# Substitutions in a minibinder against dihydroneopterin aldolase

The target was bacterial dihydroneopterin aldolase.

Target sequence: MTSTSGQQILTLTGLRFDASLGILAHEKQEPQPIQVDAELNLGPQPLAPRDDDILHVLDYRKVRQIIIDECTSEHVNLLESLIGKLAQRLLQLPGVRGVRVKIAKLEIFDDCEVAIRIETGQW

Starting minibinder sequence: DDDDEDDYIRWEYELKSKDGKVARFVLITPANAEESDVVSAIPFTFLGRTFTLYVSPNSMVLPV

Modelled complex:
């Protein structure tokens, strides 16, 4: 029934950093470069904030740091474990109703990258 | 009927070559799977080469 006019999605694309990820011997011994892309559904929001104040919008710099911290805090064996952990953390952020995440291993193979995607929550 | 939705998590995997060719597939894993040292190895062919992905045990690949 209802329109989602004014629905806001925060998008963070192309975030690249080294993470401790994978079950292979070399993956356990050294970090590898990954790329994370995320979309956060913030739901219906006023089209114009009441004032120009960062407190009225989700701070993308905090989101960026949460993604980095979540992916680098400990070694994770599987892509689905990492992306599941990250998506759950992002879904817990205030005002976030749904999460789409993609994590790519950029150098796991010499001729391709592998990525996992998840969509969870409300969309 | 709702048990099936509670039992599995759906993941979308993507392989991307350096020249931009893409293969996608869907993986489902048991929702109650605990973290484990045990993994499944899933081979597949992309760009004439065989790749192996290591995923949660009891995962299944769905047709796209």

All structures and binding effects here were computed, and experiments might show something different.

## K18R

Binder Lys18, in a loop, lay against target Asp111, and their backbones were hydrogen-bonded. Arginine in its place left predicted binding about the same.

Arg18 kept those contacts in a shifted pose, adding a salt bridge to target Glu113 and hydrogen bonds to the backbone of target Leu106, Phe109 and Asp110. Exposed polar contacts compete with water, which may explain the lack of benefit. The substitution was not kept.

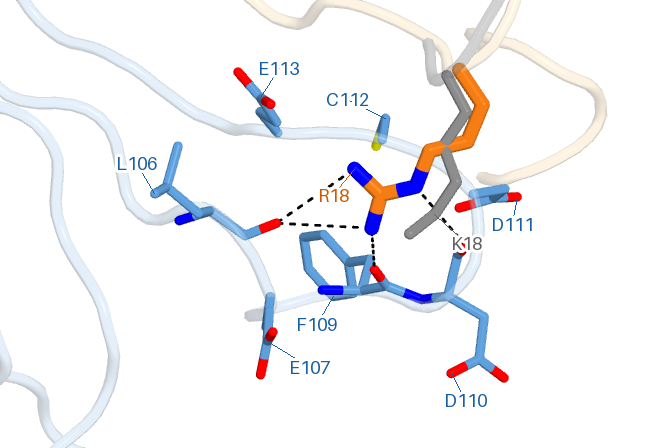
K18R, with the old side chain gray, the new one orange, and target residues, including Phe109, Asp110, Asp111 and Glu113, blue. Dashes in these pictures mark polar contacts in a single prediction; the text follows the consensus of the predictions, so the two can differ.

## S36G

Glycine replaced binder Ser36, a loop residue that only grazed target Asn77. Predicted affinity was essentially unchanged, and serine stayed. Gly36 made the same glancing contact, suggesting that this side chain contributed little.

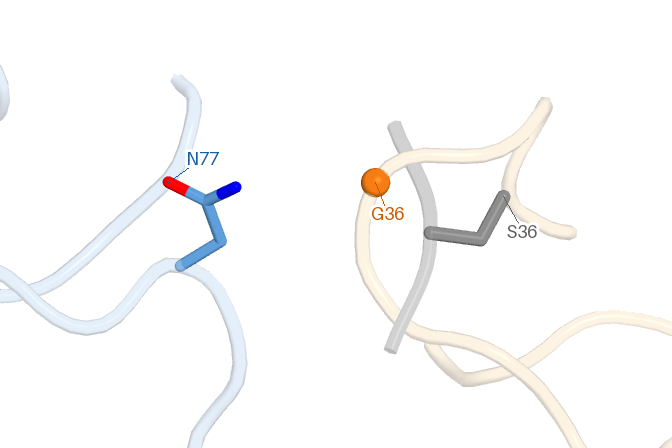
S36G beside target Asn77.

## S56M

Binder Ser56, on the fourth strand, hydrogen-bonded to target Glu80 through both backbone and side chain. The methionine mutant was predicted to bind about as well as the starting design and was set aside.

Met56 had no lasting target contact, but the binder shifted, bringing its Ile9 onto target Ile118 and pairing its Arg10 backbone with target Glu119. These gains may have offset the lost bonds.

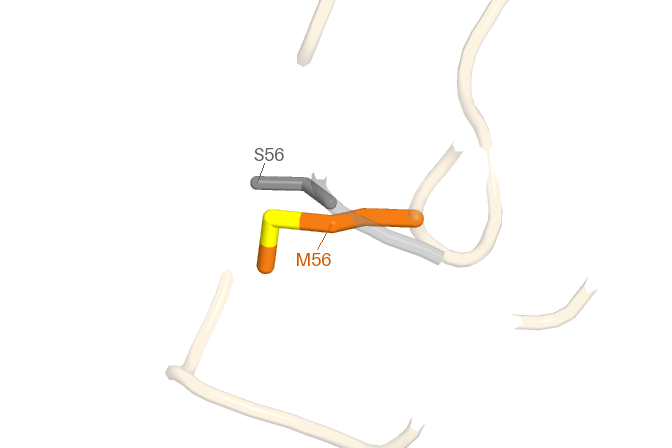
S56M, with the old binder overlaid on the new pose and no target residue near enough to draw.

## E12A and K16Y

Alanine replaced binder Glu12 and tyrosine replaced Lys16, first-strand residues whose backbones paired with target Arg117 and Glu113, respectively. Predicted binding was weaker than for the starting design.

The mutant could not be placed reliably on the target. Both new residues could in principle make the same backbone bonds, so the side chains probably mattered, though neither could be singled out.

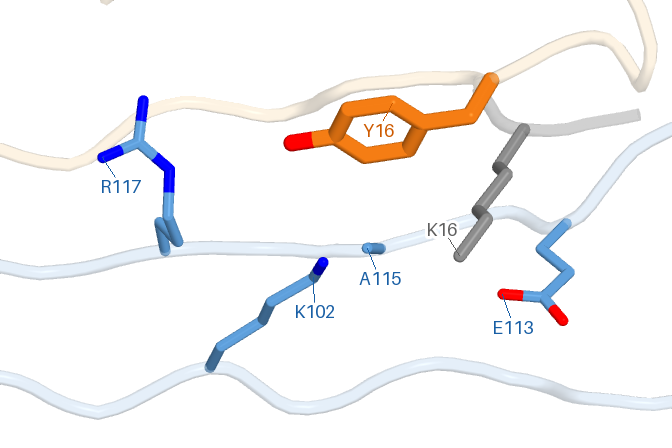
K16Y with target Lys102, Glu113, Ala115 and Arg117.

## F46I and V55M

Binder Phe46, on the third strand, rested on target Cys112, while binder Val55, on the fourth, brushed target Leu78 and Glu80. Changing them to isoleucine and methionine was expected to hurt binding.

No dependable binding geometry emerged. Lost aromatic packing or crowding by the longer methionine could have been responsible.

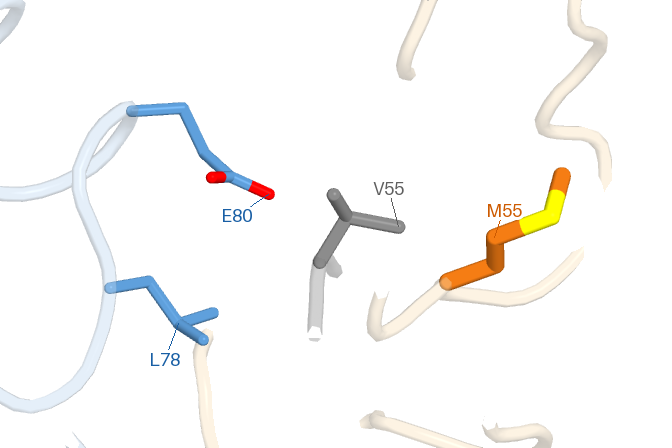
V55M, overlaid on the earlier design's pose, near target Leu78 and Glu80.

## K16A and S17E

On the binder's first strand, Lys16 paired with the backbone of target Glu113, and its neighbor Ser17 lightly touched target Asp111 and Cys112. With alanine and glutamate in their places, predicted affinity decreased.

The new contacts were uncertain. Removing a positive charge and adding a negative one plausibly suited this acidic stretch of the target poorly.

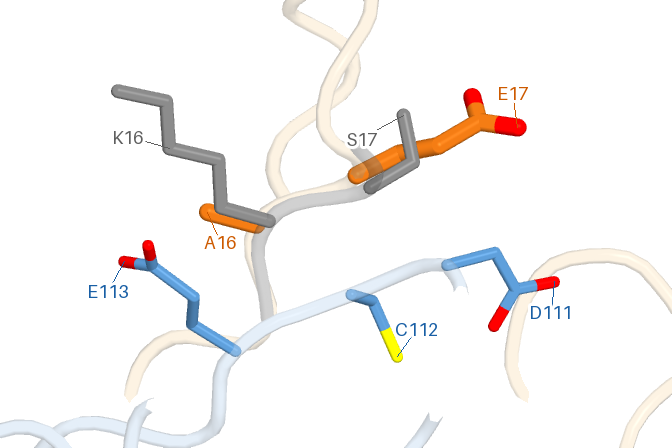
K16A and S17E with target Asp111, Cys112 and Glu113.

## K16Y and S56R

This mutant put tyrosine at binder Lys16, the backbone partner of target Glu113, and arginine at binder Ser56, which hydrogen-bonded to target Glu80. It was predicted to bind more weakly than the starting design.

Its position on the target was unresolved. Every mutant lacking binder Lys16 had lost ground, hinting that its charge helped, but each carried a second substitution.

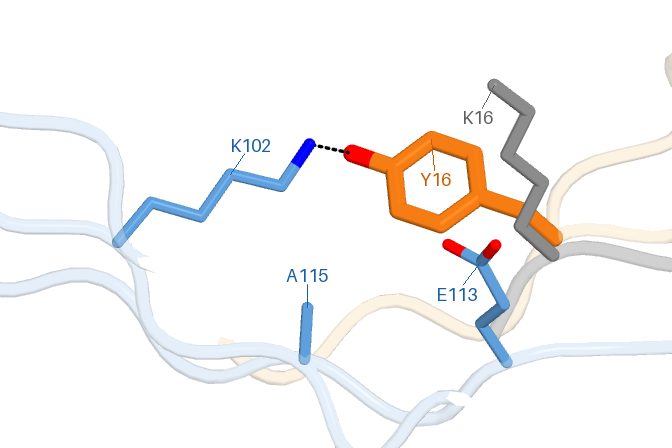
K16Y with target Lys102, Glu113 and Ala115.

## K18L and R49L

Leucines replaced binder Lys18, which lay on target Asp111, and binder Arg49, which reached from the fourth strand to form salt bridges with target Asp110 and Asp111. The pair was expected to hurt binding, leaving the starting sequence as the best design so far.

No trustworthy pose was obtained. Leucine cannot complement a carboxylate, so the target's acidic loop probably lost useful partners.

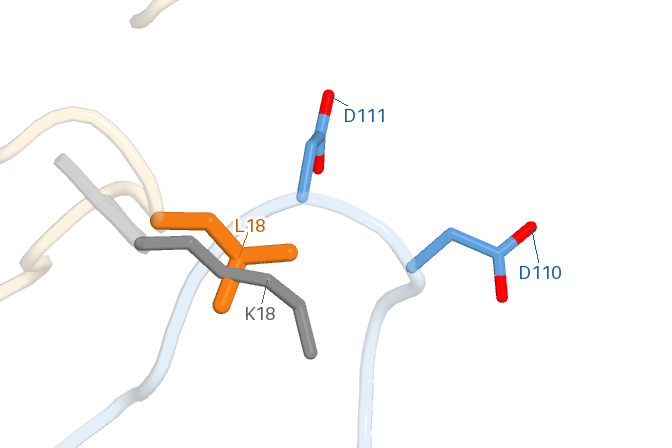
K18L near target Asp110 and Asp111.

## V39I

Binder Val39, on the third strand, nestled against target Ile23 and Leu78. Enlarging it to isoleucine greatly increased predicted affinity, and this mutant became the best design so far and the basis for further substitutions.

Ile39 itself made no persistent target contact. The binder moved, setting its Ile9 against target Ile118 and Thr120 and pairing its Arg10 backbone with target Glu119, while its Trp11 left target Ile83, Gly84 and Ile116. The benefit was probably indirect, perhaps through longer strand pairing. However, S56M had made similar gains without improvement, so contacts alone did not explain it.

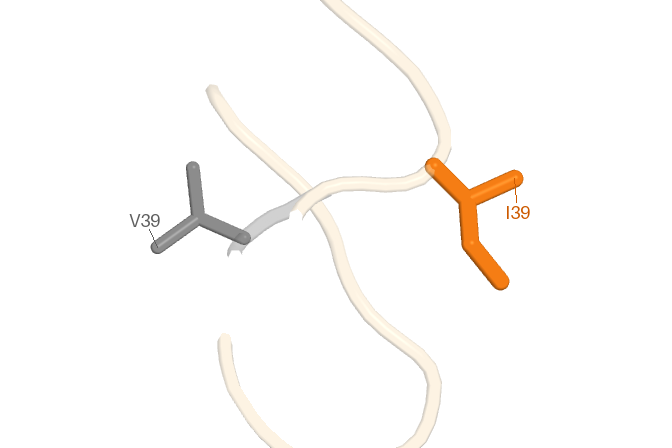
V39I, with the old binder overlaid on the new pose and no target residue near enough to draw.

## K18A

In the V39I design, binder Lys18 hydrogen-bonded to the backbone of target Asp110 as well as contacting Asp111. Trimming it to alanine made predicted binding far weaker.

The mutant had no well-defined placement. Since arginine had been tolerated earlier, the target's acidic loop appeared to favor a long, positive hydrogen-bond donor here.

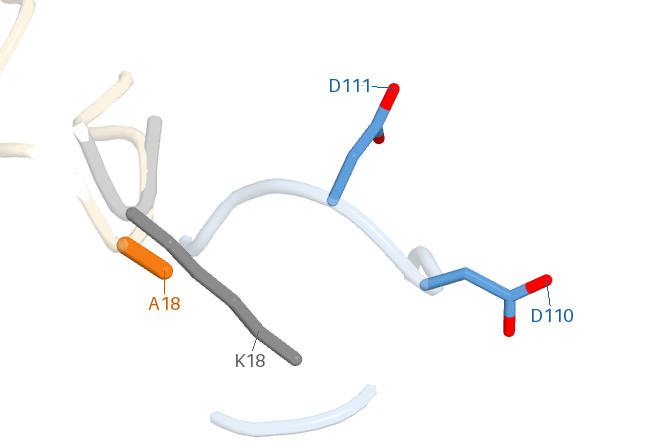
K18A near target Asp110 and Asp111.

## V64D

The binder's terminal Val64 packed against target Phe109 and Val114, and its backbone hydrogen-bonded to target Lys105. Aspartate there decreased predicted affinity.

Asp64 gave up those contacts and lay against target Leu24 instead. A carboxylate was presumably too costly to bury in the nonpolar patch that valine had covered.

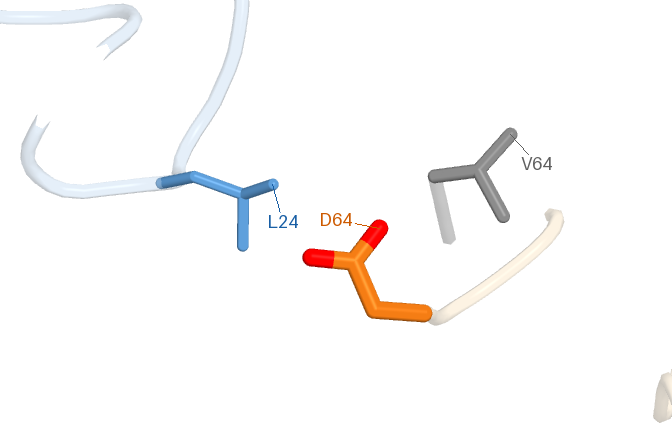
V64D near target Leu24, with the old binder overlaid on the new pose.

## K18Y and R49Y

Tyrosines replaced binder Lys18, which engaged target Asp110 and Asp111, and binder Arg49, which now leaned on target Phe109 and formed a salt bridge with Asp111. The mutant was predicted to bind far more weakly than the V39I design.

Its contacts could not be assigned reliably. As with the leucine pair, loss of positive charge beside the acidic loop was a likely cause.

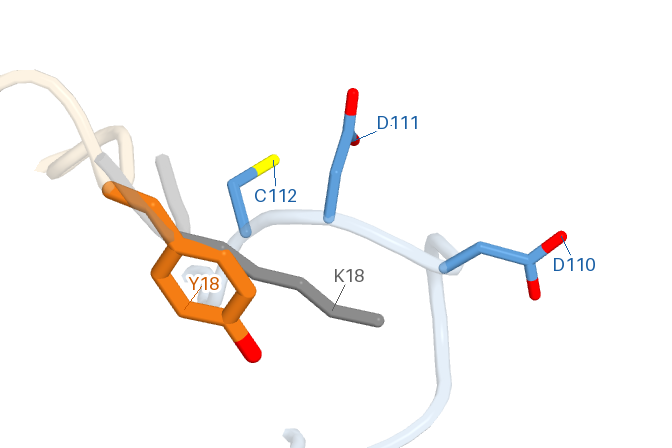
K18Y with target Asp110, Asp111 and Cys112.

## Y13L and L47A

Binder Tyr13, on the first strand, hydrogen-bonded to target Glu80 and touched Ile116, while the binder's loop residue Leu47 covered target Asp111 and Cys112. Substituting leucine and alanine, respectively, was expected to hurt binding greatly.

Leu13 retained only the packing, and Ala47 lost steady contact. The pose shifted, undoing the contacts that binder Ile9 and Arg10 had gained with V39I. Either smaller side chain may have let the binder slip.

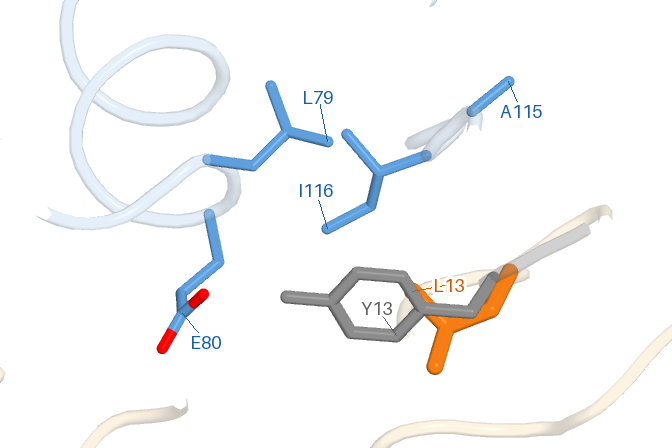
Y13L with target Leu79, Glu80, Ala115 and Ile116.

## W11L and E14S

On the binder's first strand, Trp11 lay against target Glu80 and Ile118. Binder Glu14 formed salt bridges with target Lys102 and Arg117 and paired with the Ala115 backbone. With leucine and serine in their places, predicted affinity decreased sharply.

Leu11 kept its partners and added target Ile116, whereas Ser14 retained only backbone pairing. Binder Arg10 also lost its pairing with target Glu119. A smaller packing surface, missing salt bridges or both may have been responsible.

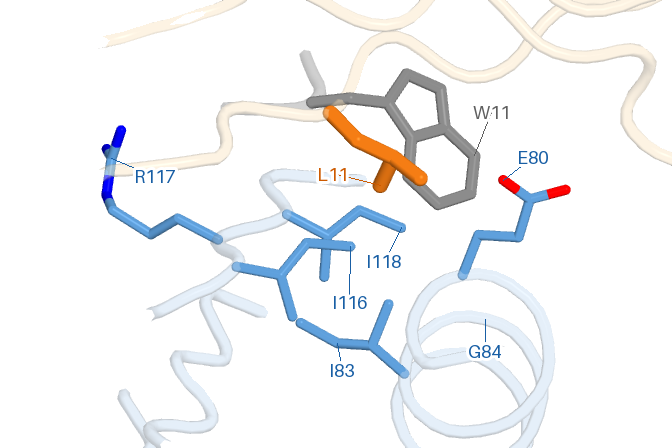
W11L with target residues including Glu80, Ile116 and Ile118.

## V61T

Binder Val61, on the fifth strand, sat against target Leu78 and Glu80. Predicted binding was stronger with threonine, which joined V39I in the best design so far.

Thr61 preserved the packing and added a hydrogen bond to target Glu80, while the backbone of binder Tyr8 gained one to target Thr120. Threonine resembles valine in shape but carries a hydroxyl, which probably suited a site bordered by a carboxylate.

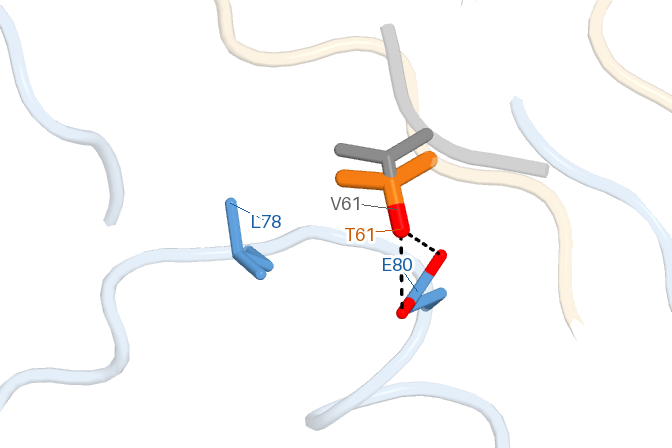
V61T with target Leu78 and Glu80.

## Y13F and L62W

Phenylalanine replaced binder Tyr13, then resting on target Leu79 and Ile116, and tryptophan replaced binder Leu62, a loop residue that skimmed target Val114. Predicted binding was much weaker than for the best design so far.

Phe13 touched target Glu80 and Ile116, and Trp62 packed against target Val114 while its backbone bonded to Glu80. Elsewhere, binder Glu14 lost its salt bridge to target Arg117, and binder Phe46 left target Cys112. The missing hydroxyl or the bulky indole may have disturbed the wider fit.

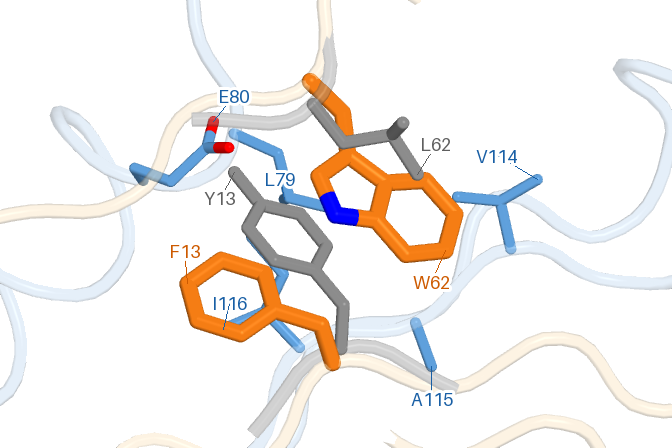
Y13F and L62W with target residues including Leu79, Glu80, Val114 and Ile116.

## L47Y and T61R

Binder Leu47 covered target Asp111 and Cys112, and binder Thr61 touched target Leu78 and hydrogen-bonded to Glu80. Exchanging them for tyrosine and arginine was expected to hurt binding.

Tyr47 touched only target Asp111, and Arg61 only target Glu80, without a salt bridge. The larger residues may have fitted less well, even where an opposite charge lay nearby.

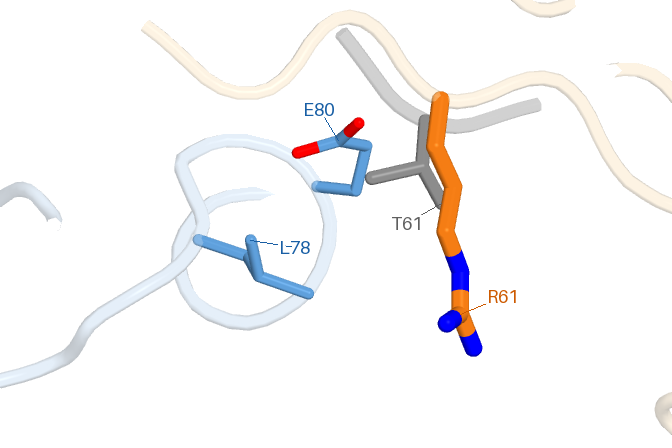
T61R with target Leu78 and Glu80.

## E14F and M60P

Phenylalanine replaced binder Glu14, which paired with the backbone of target Ala115 and formed a salt bridge with Arg117. Proline replaced binder Met60, on the fifth strand, which scarcely reached target Glu80. The mutant was predicted to bind more tightly than the best design so far, and both substitutions were kept.

Phe14 maintained backbone pairing and lay across target Lys102 and Ala115. Pro60 remained peripheral, but the backbone of binder Leu62 gained a hydrogen bond to target Glu80. Ring packing on lysine's aliphatic stem or stiffening by proline could have helped, and their effects were not separated.

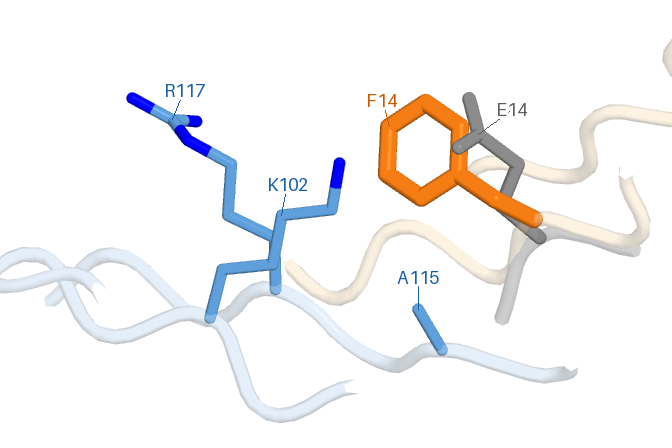
E14F with target Lys102, Ala115 and Arg117.

## What the predictions favored

The best design overall carried E14F, V39I, M60P and V61T, and was predicted to bind far more tightly than the start, with a confidently modelled interface.

Final sequence: DDDDEDDYIRWEYFLKSKDGKVARFVLITPANAEESDVISAIPFTFLGRTFTLYVSPNSPTLPV

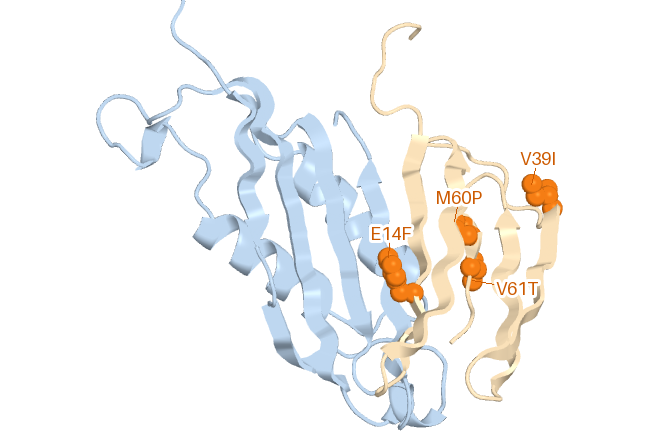
The whole final complex, with the target pale blue, the binder pale orange and side chains that differ from the start as orange spheres.

The predictions favored a binder strand paired backbone to backbone with the target from Asp111 to Glu119. Along it, nonpolar and aromatic side chains at binder Ile9, Trp11, Tyr13 and Leu15 covered target Ile118, Ile116 and Val114, and binder Phe14 covered target Lys102 and Ala115.

At the target's acidic Asp110 and Asp111, they favored a long positive side chain at binder position 18, and probably at 49 and 16, which were changed only in double mutants. Binder Phe46, Leu47 and Phe51 supplied nearby packing on target Cys112 and Phe109. Isoleucine was preferred at binder position 39, apparently indirectly, nonpolar valine at 64, and compact threonine at 61, although its hydrogen bond to target Glu80 was absent from the final model.

The predictions argued against removing positive charge near the acidic loop or placing an acidic side chain at binder position 64 and, less certainly, against shrinking binder Trp11 or Tyr13 or adding bulk at positions 61 and 62.